# Nanobody mutants against a Sporosarcina DUF1033 family protein

A helical tryptophan distinguished the site on the target, a DUF1033 family protein from Sporosarcina: all three complementarity-determining regions (CDRs) of the starting nanobody touched it. Structures and outcomes alike were computed rather than measured, reflecting how a predictive model judged each mutant's interface.

Target sequence: MYEVIYMKADYEPWWMFEGWEEMVRLRQSFEELEEAIAFANSIMDEMRGCFSKEKTRKEAFTAFWNPGESTYCDGCDDDMQLYHGVFMLHDKKPFCFVKEK

Starting nanobody: QWQLVESGGGLVQAGGSLRLSCTASGFTRRIKIMGWYRQTAGNEREWVAWIRYGRDANYADSVKGRFTISRDNAKNTVYLQMNSLKPEDTAVYYCAAKWYPPSDGEEIEYWGQGTPVTVSS

Backbone model:
């Protein structure tokens, strides 16, 4: 079972801090790897049209963001940069499908 | 100017415990993420644990259940409690701070000098 995840949070997806599941905006399941990769790539192409910054880590996680898109963090007493994260799970674990640049 | 100072390393028998600490100074804003990496001779640094300002944490699989990271935000200090130590945990342990300037959303990494930990069998 492959899942494509899109999440929006004030941290990049590769940190996977406890509770990250609550930040998920889209979670789509696939039986076939090739379909999951195609869907993940279509989301990433859409993100490249909307966001100016992009970074990939651990060959599995990609973050997209525009500098200045932020939210206020009461616990931090500061504005926090927002990140749009895309990654894939295979059997509930991060799956390496992206080369790091 | 900024500084990260580690302490608590040393020699311990397998099955034993150590507590590492790292105090950050000279930073003008809160440090979003602090954590620990480790390195053995001839290898790349590997992450061990990191903790967010809000106390959410994550751990490498190899240390889950044995190591606990915590932080005291008032003291700008992060701790790593290492229990059930194995010879494979022998490494130089580095404190790290991930600071995010408001300019472009890219992290800046700051490192301590490292504290050696040796676990004998």

Residues were numbered sequentially along each chain, without an antibody scheme. That tryptophan, Trp15, formed an aromatic patch with Phe17, and the target also presented acidic groups (Asp10, Glu12, Asp78) and basic ones (Lys53, Lys55, Arg57). Every mutation was made in the binder, on the best design so far, termed the current lead.

## CDR3 and other loop positions

The first mutation, D104T, replaced a CDR3 aspartate whose backbone hydrogen-bonded to target Trp65. When the binder carried it, predicted affinity rose, and the mutant became the current lead. The backbone bond persisted, although binder Glu106 lost its salt bridge to target Lys55. These contacts did not explain the gain.

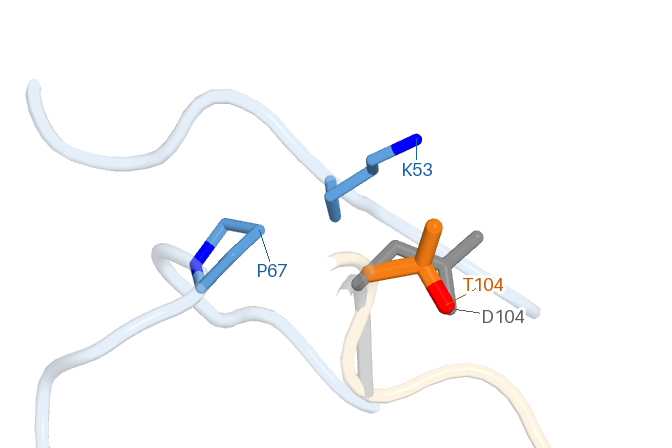
D104T, with the old side chain in gray, the new one in orange, and target Lys53 and Pro67 in blue. Dashes in these pictures mark polar contacts in a single prediction; only those that persist from model to model count as bonds in the text.

E107T removed a glutamate that paired with target Arg57 but lay near the like-charged target Glu12. The mutant was predicted to engage the target less strongly than the current lead. Thr107 made no lasting contact, suggesting that the salt bridge had outweighed any repulsion.

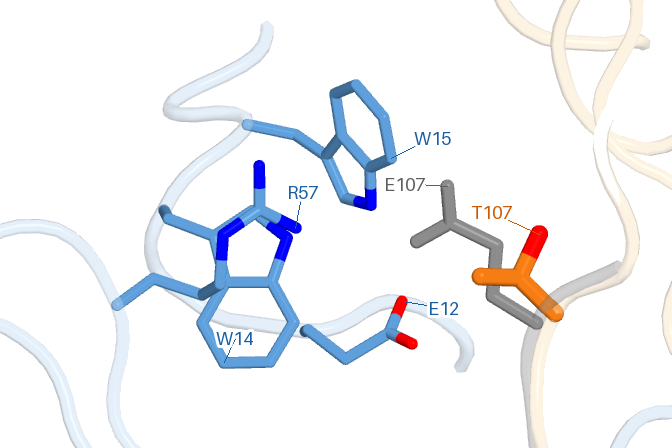
E107T beside target Glu12, Trp14, Trp15 and Arg57.

Y59W and T104A changed a CDR2 tyrosine with no stable target contact and the threonine whose backbone bonded to target Trp65. With both introduced, predicted affinity fell sharply. The binder could not be placed reliably, so no contacts explained the loss, and neither mutation could be singled out.

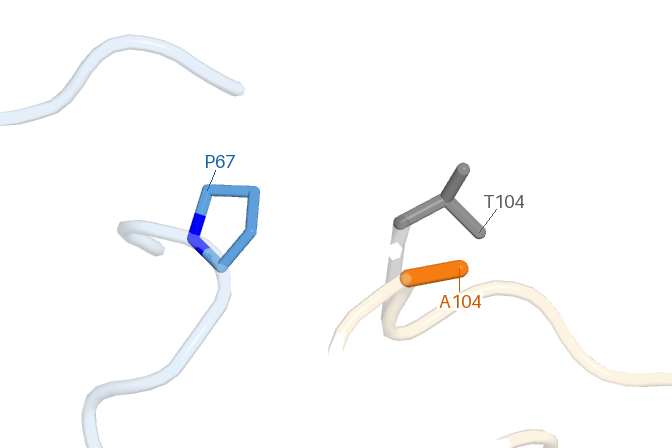
T104A near target Pro67.

R30N and Y100H were also combined. In the current lead, CDR1 Arg30 rested against target Cys76 and bonded to its backbone, while Tyr100 hydrogen-bonded to target Glu12 and Trp15 and lay against Glu12 and Tyr83. The mutant performed worse in the prediction. Asn30 only grazed target Asp78, Asp79 and Met80, and His100 retained just the Glu12 contacts. Either shorter side chain may have lacked the necessary reach.

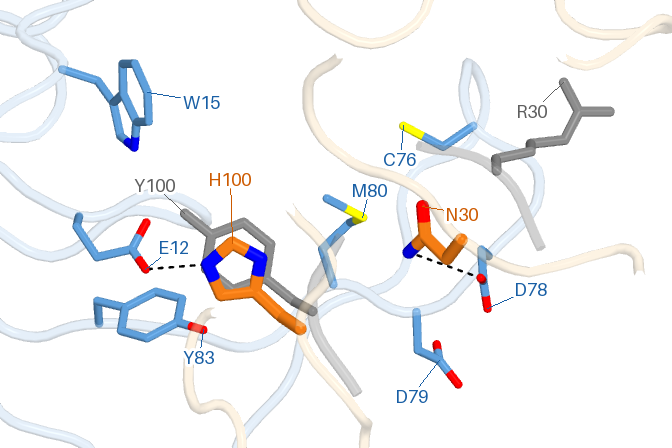
R30N and Y100H among target Glu12, Trp15, Cys76, Asp78, Met80 and Tyr83.

## The aromatic patch and surrounding loops

W50I replaced a CDR2 tryptophan lying against target Trp15 and Phe17. A binder carrying it was expected to gain affinity, and it became the current lead. Ile50 touched the same two rings, so a compact aliphatic group may have fitted the patch more easily than a bulky indole.

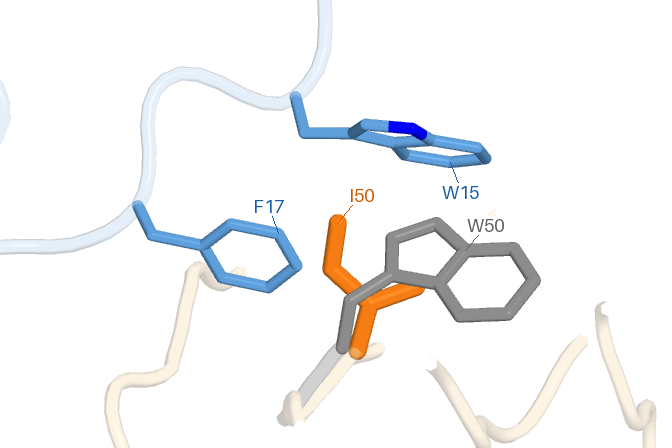
W50I against target Trp15 and Phe17.

I31P and E106D altered a CDR1 residue without a steady partner and a CDR3 glutamate that paired with target Lys53 and leaned on Trp65. The mutant's modelled binding was about as strong as the current lead's, and it was not kept. Pro31 likewise had no partner, Asp106 retained only the salt bridge, and binder Arg30 lost its contacts with target Cys76. Those losses were apparently minor or offset.

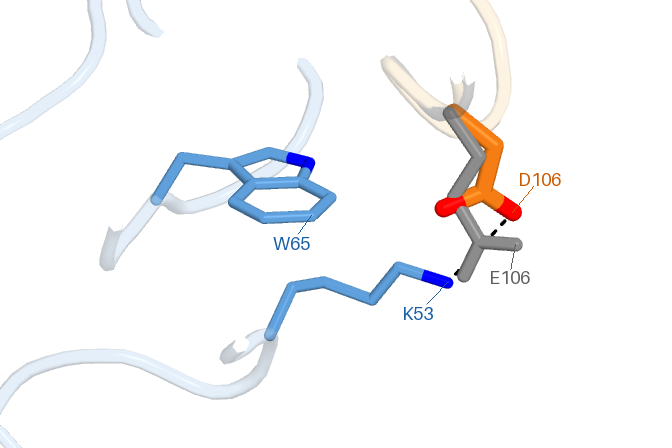
E106D beside target Lys53 and Trp65.

K32Y exchanged a CDR1 lysine that bonded to the backbone of target Asp10 and touched Met80. With tyrosine introduced, predicted affinity held roughly steady, and lysine stayed. Tyr32 lay against target Cys76 and Met80, while binder Glu107 lost contact with target Trp15. New nonpolar contact may have compensated for the missing hydrogen bond.

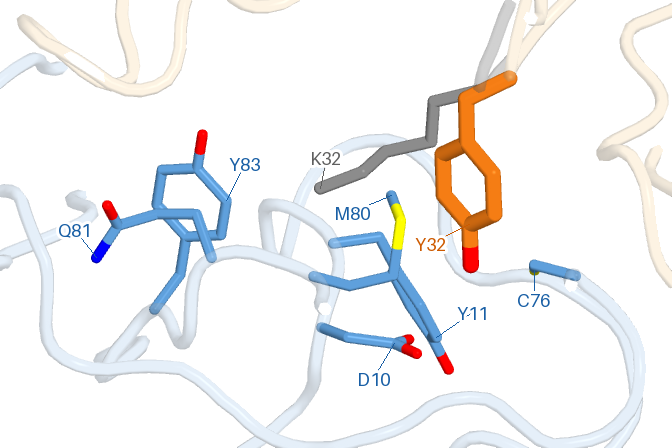
K32Y among target Asp10, Tyr11, Cys76 and Met80.

T104S trimmed a methyl group from the residue whose backbone bonded to target Trp65. The mutant was predicted to perform on par with the current lead and was not adopted. Ser104 kept the bond, suggesting that the methyl was dispensable and that either small, neutral hydroxyl residue suited the position.

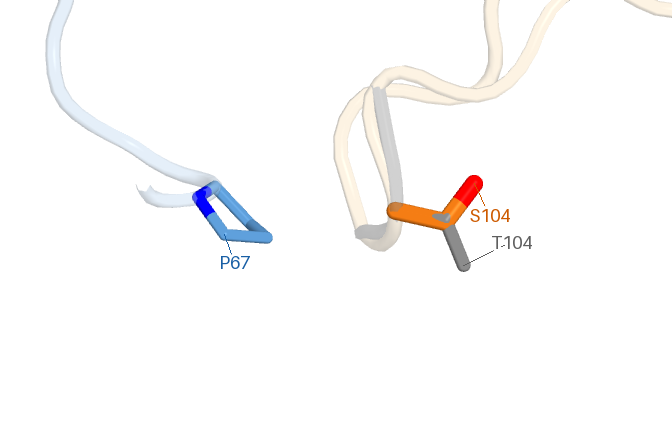
T104S near target Pro67.

## CDR2 along the target's N-terminal segment

R52H replaced an arginine that formed a salt bridge with target Asp10 and rested on Tyr11 and Phe17. Once the binder carried histidine, computed affinity rose, and the mutation was carried forward. His52 hydrogen-bonded to Asp10 and kept both aromatic contacts, though binder Asp56 no longer touched target Phe17. The compact ring plausibly fitted better than the long, flexible arginine.

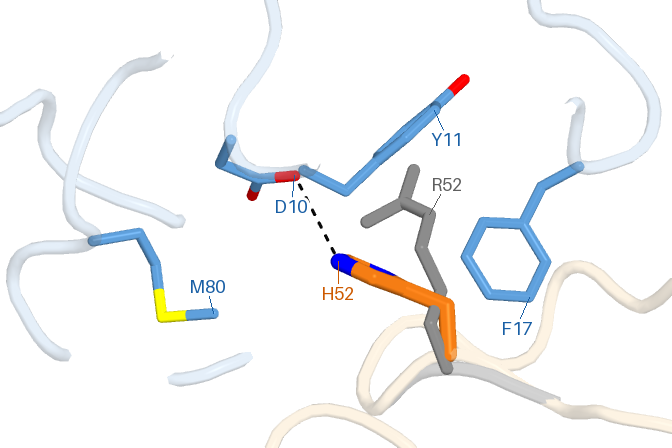
R52H among target Asp10, Tyr11, Phe17 and Met80.

N58T removed an asparagine that bonded to the backbones of target Trp15 and Met16 and lay against Met16. In the model, this mutant engaged the target less strongly than the current lead. Thr58 touched only target Phe17, so it may have sacrificed the bonds while adding a branched side chain that offered little in return.

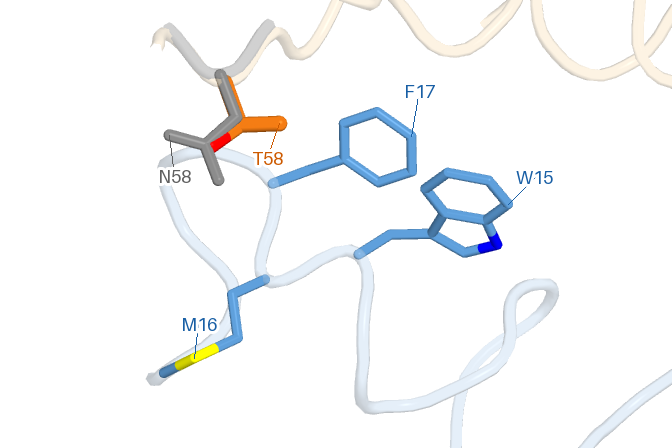
N58T beside target Trp15, Met16 and Phe17.

A57R and G105V changed two residues that interacted through their backbones: Ala57 with the backbone of target Glu18, and CDR3 Gly105 with target Tyr83. With the pair introduced, predicted affinity fell steeply. Arg57 kept its bond, but Val105 instead bonded to target Lys55 and pressed on Trp65. Binder Lys32 and His52 both lost their bonds to target Asp10, which now lay near the like-charged binder Asp56. Valine may have forced a rearrangement, although its effect was not isolated.

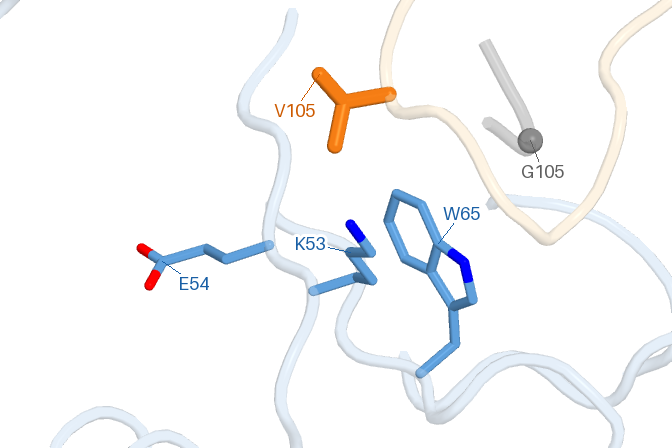
G105V near target Lys53, Glu54 and Trp65, with the old binder laid onto the new pose.

A57V and N58G together altered the alanine bonded to target Glu18 and the asparagine bonded to target Trp15 and Met16. This mutant was predicted to outperform the current lead and replaced it. Val57 preserved the backbone pairing, Gly58 merely brushed target Phe17, and binder Asp56 regained contact with that ring. The asparagine's bonds were thus dispensable in this setting. Glycine may have let the segment settle, or valine may have favored its extended shape, but the two were not tested separately.

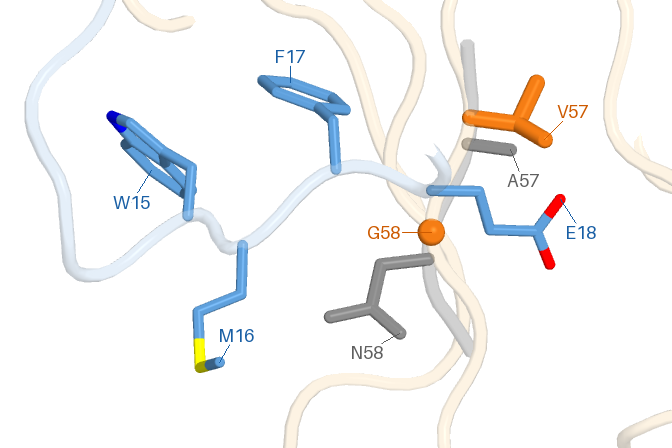
A57V and N58G along target Trp15, Met16, Phe17 and Glu18.

## Contacts around target Tyr11 and Trp65

H52L replaced the histidine that bonded to target Asp10 and touched Tyr11 and Phe17. When the binder carried leucine, expected affinity was about unchanged, and histidine was retained. Leu52 lost the bond but kept both rings and reached target Met80. Binder Arg30 moved its salt bridge from target Asp78 to Asp77, and binder Tyr53 bonded to Asp78. The gains and losses probably balanced.

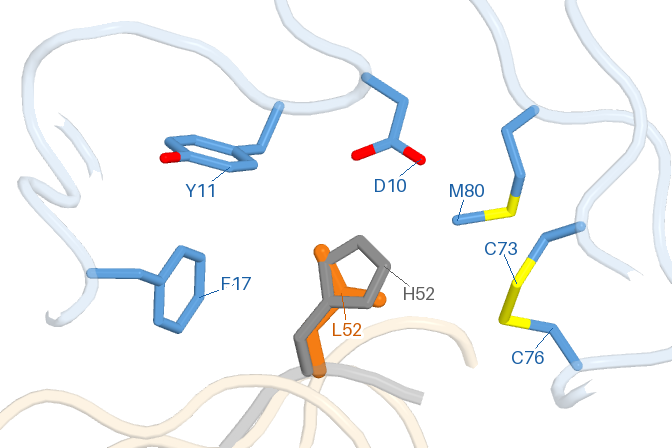
H52L among target Asp10, Tyr11, Phe17 and Met80.

E106Q neutralized the glutamate that paired with target Lys53 and rested on Trp65. The mutant was modelled to engage the target about as strongly as the current lead, which stayed in place. Gln106 only skimmed target Lys55 and Trp65, implying that the salt bridge contributed little, as is common for charge pairs exposed to water.

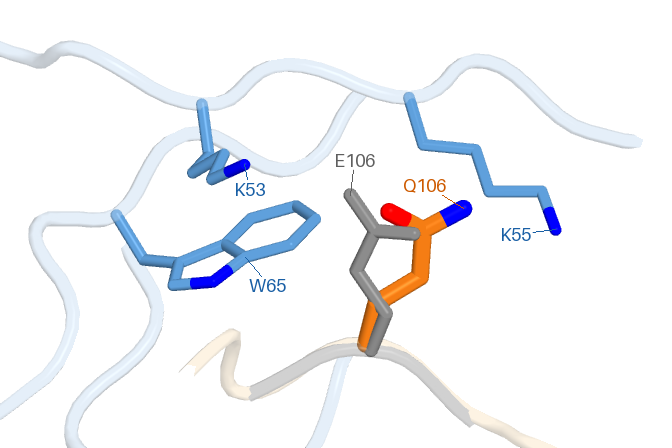
E106Q beside target Lys53, Lys55 and Trp65.

G105A added a methyl group to the glycine whose backbone bonded to target Tyr83. With alanine introduced, predicted affinity dropped greatly. No reliable arrangement of the complex emerged. Together with the valine-containing mutant, this suggested that the position lacked room for a side chain or required backbone angles that only glycine readily adopts.

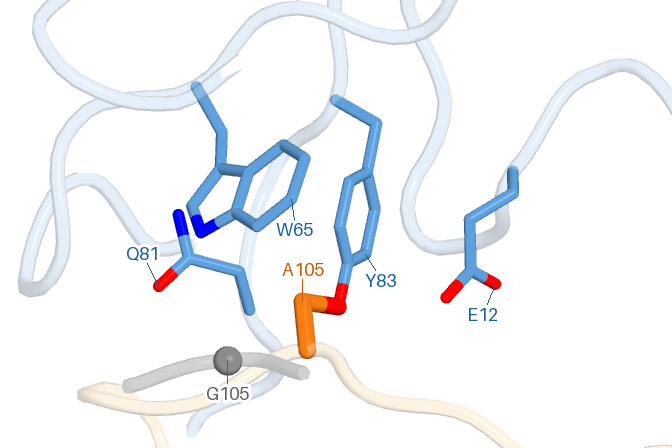
G105A among target Glu12, Trp65, Gln81 and Tyr83.

H52W enlarged the ring that contacted target Asp10, Tyr11 and Phe17. Its predicted performance was far worse than the current lead's. Trp52 touched target Tyr11, Phe17 and Met80 without bonding to Asp10. Binder Arg30 lost its hold on target Asp78 and Asp79, although binder Lys32 and Arg55 gained salt bridges. Because leucine had touched the same three residues without penalty, excess bulk was the likely cause.

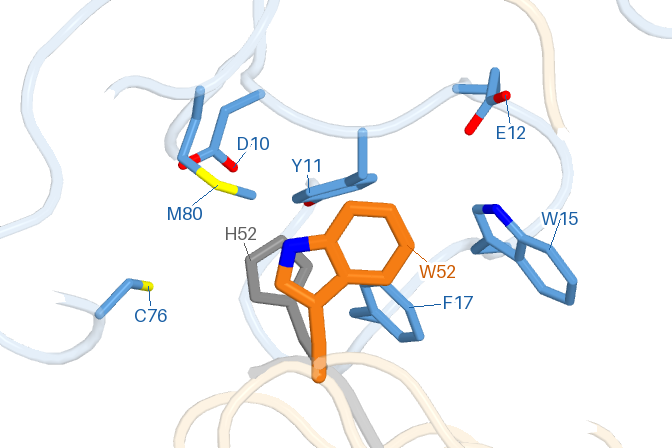
H52W among target Asp10, Tyr11, Trp15, Phe17 and Met80.

## The interface as a whole

The best design combined W50I, R52H, A57V, N58G and D104T. Its interface was confidently modelled, and its predicted binding was far better than the starting nanobody's.

Final nanobody: QWQLVESGGGLVQAGGSLRLSCTASGFTRRIKIMGWYRQTAGNEREWVAIIHYGRDVGYADSVKGRFTISRDNAKNTVYLQMNSLKPEDTAVYYCAAKWYPPSTGEEIEYWGQGTPVTVSS

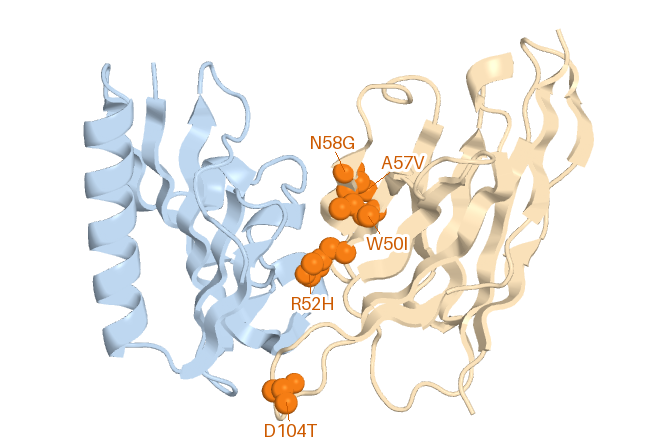
The final complex, with the target in pale blue, the binder in pale orange, and side chains that differ from the start as orange spheres.

The predictions favored covering target Trp15 and Phe17 with moderately sized side chains: binder Ile33, Ile50, and histidine or leucine at 52. Alongside these, Val57 and Gly58 were favored as a pair, preserving the backbone bond to target Glu18.

In CDR3, they favored threonine or serine at 104, glycine at 105, and a glutamate at 107 able to reach target Arg57. Binder Arg30 and Tyr100, tested only together, were best left long enough to reach target Asp78 and Tyr83, respectively. Position 32 tolerated tyrosine, and 106 needed no charge. The predictions argued against tryptophan at 50 and especially 52, threonine at 58 or 107, and even a small side chain at 105.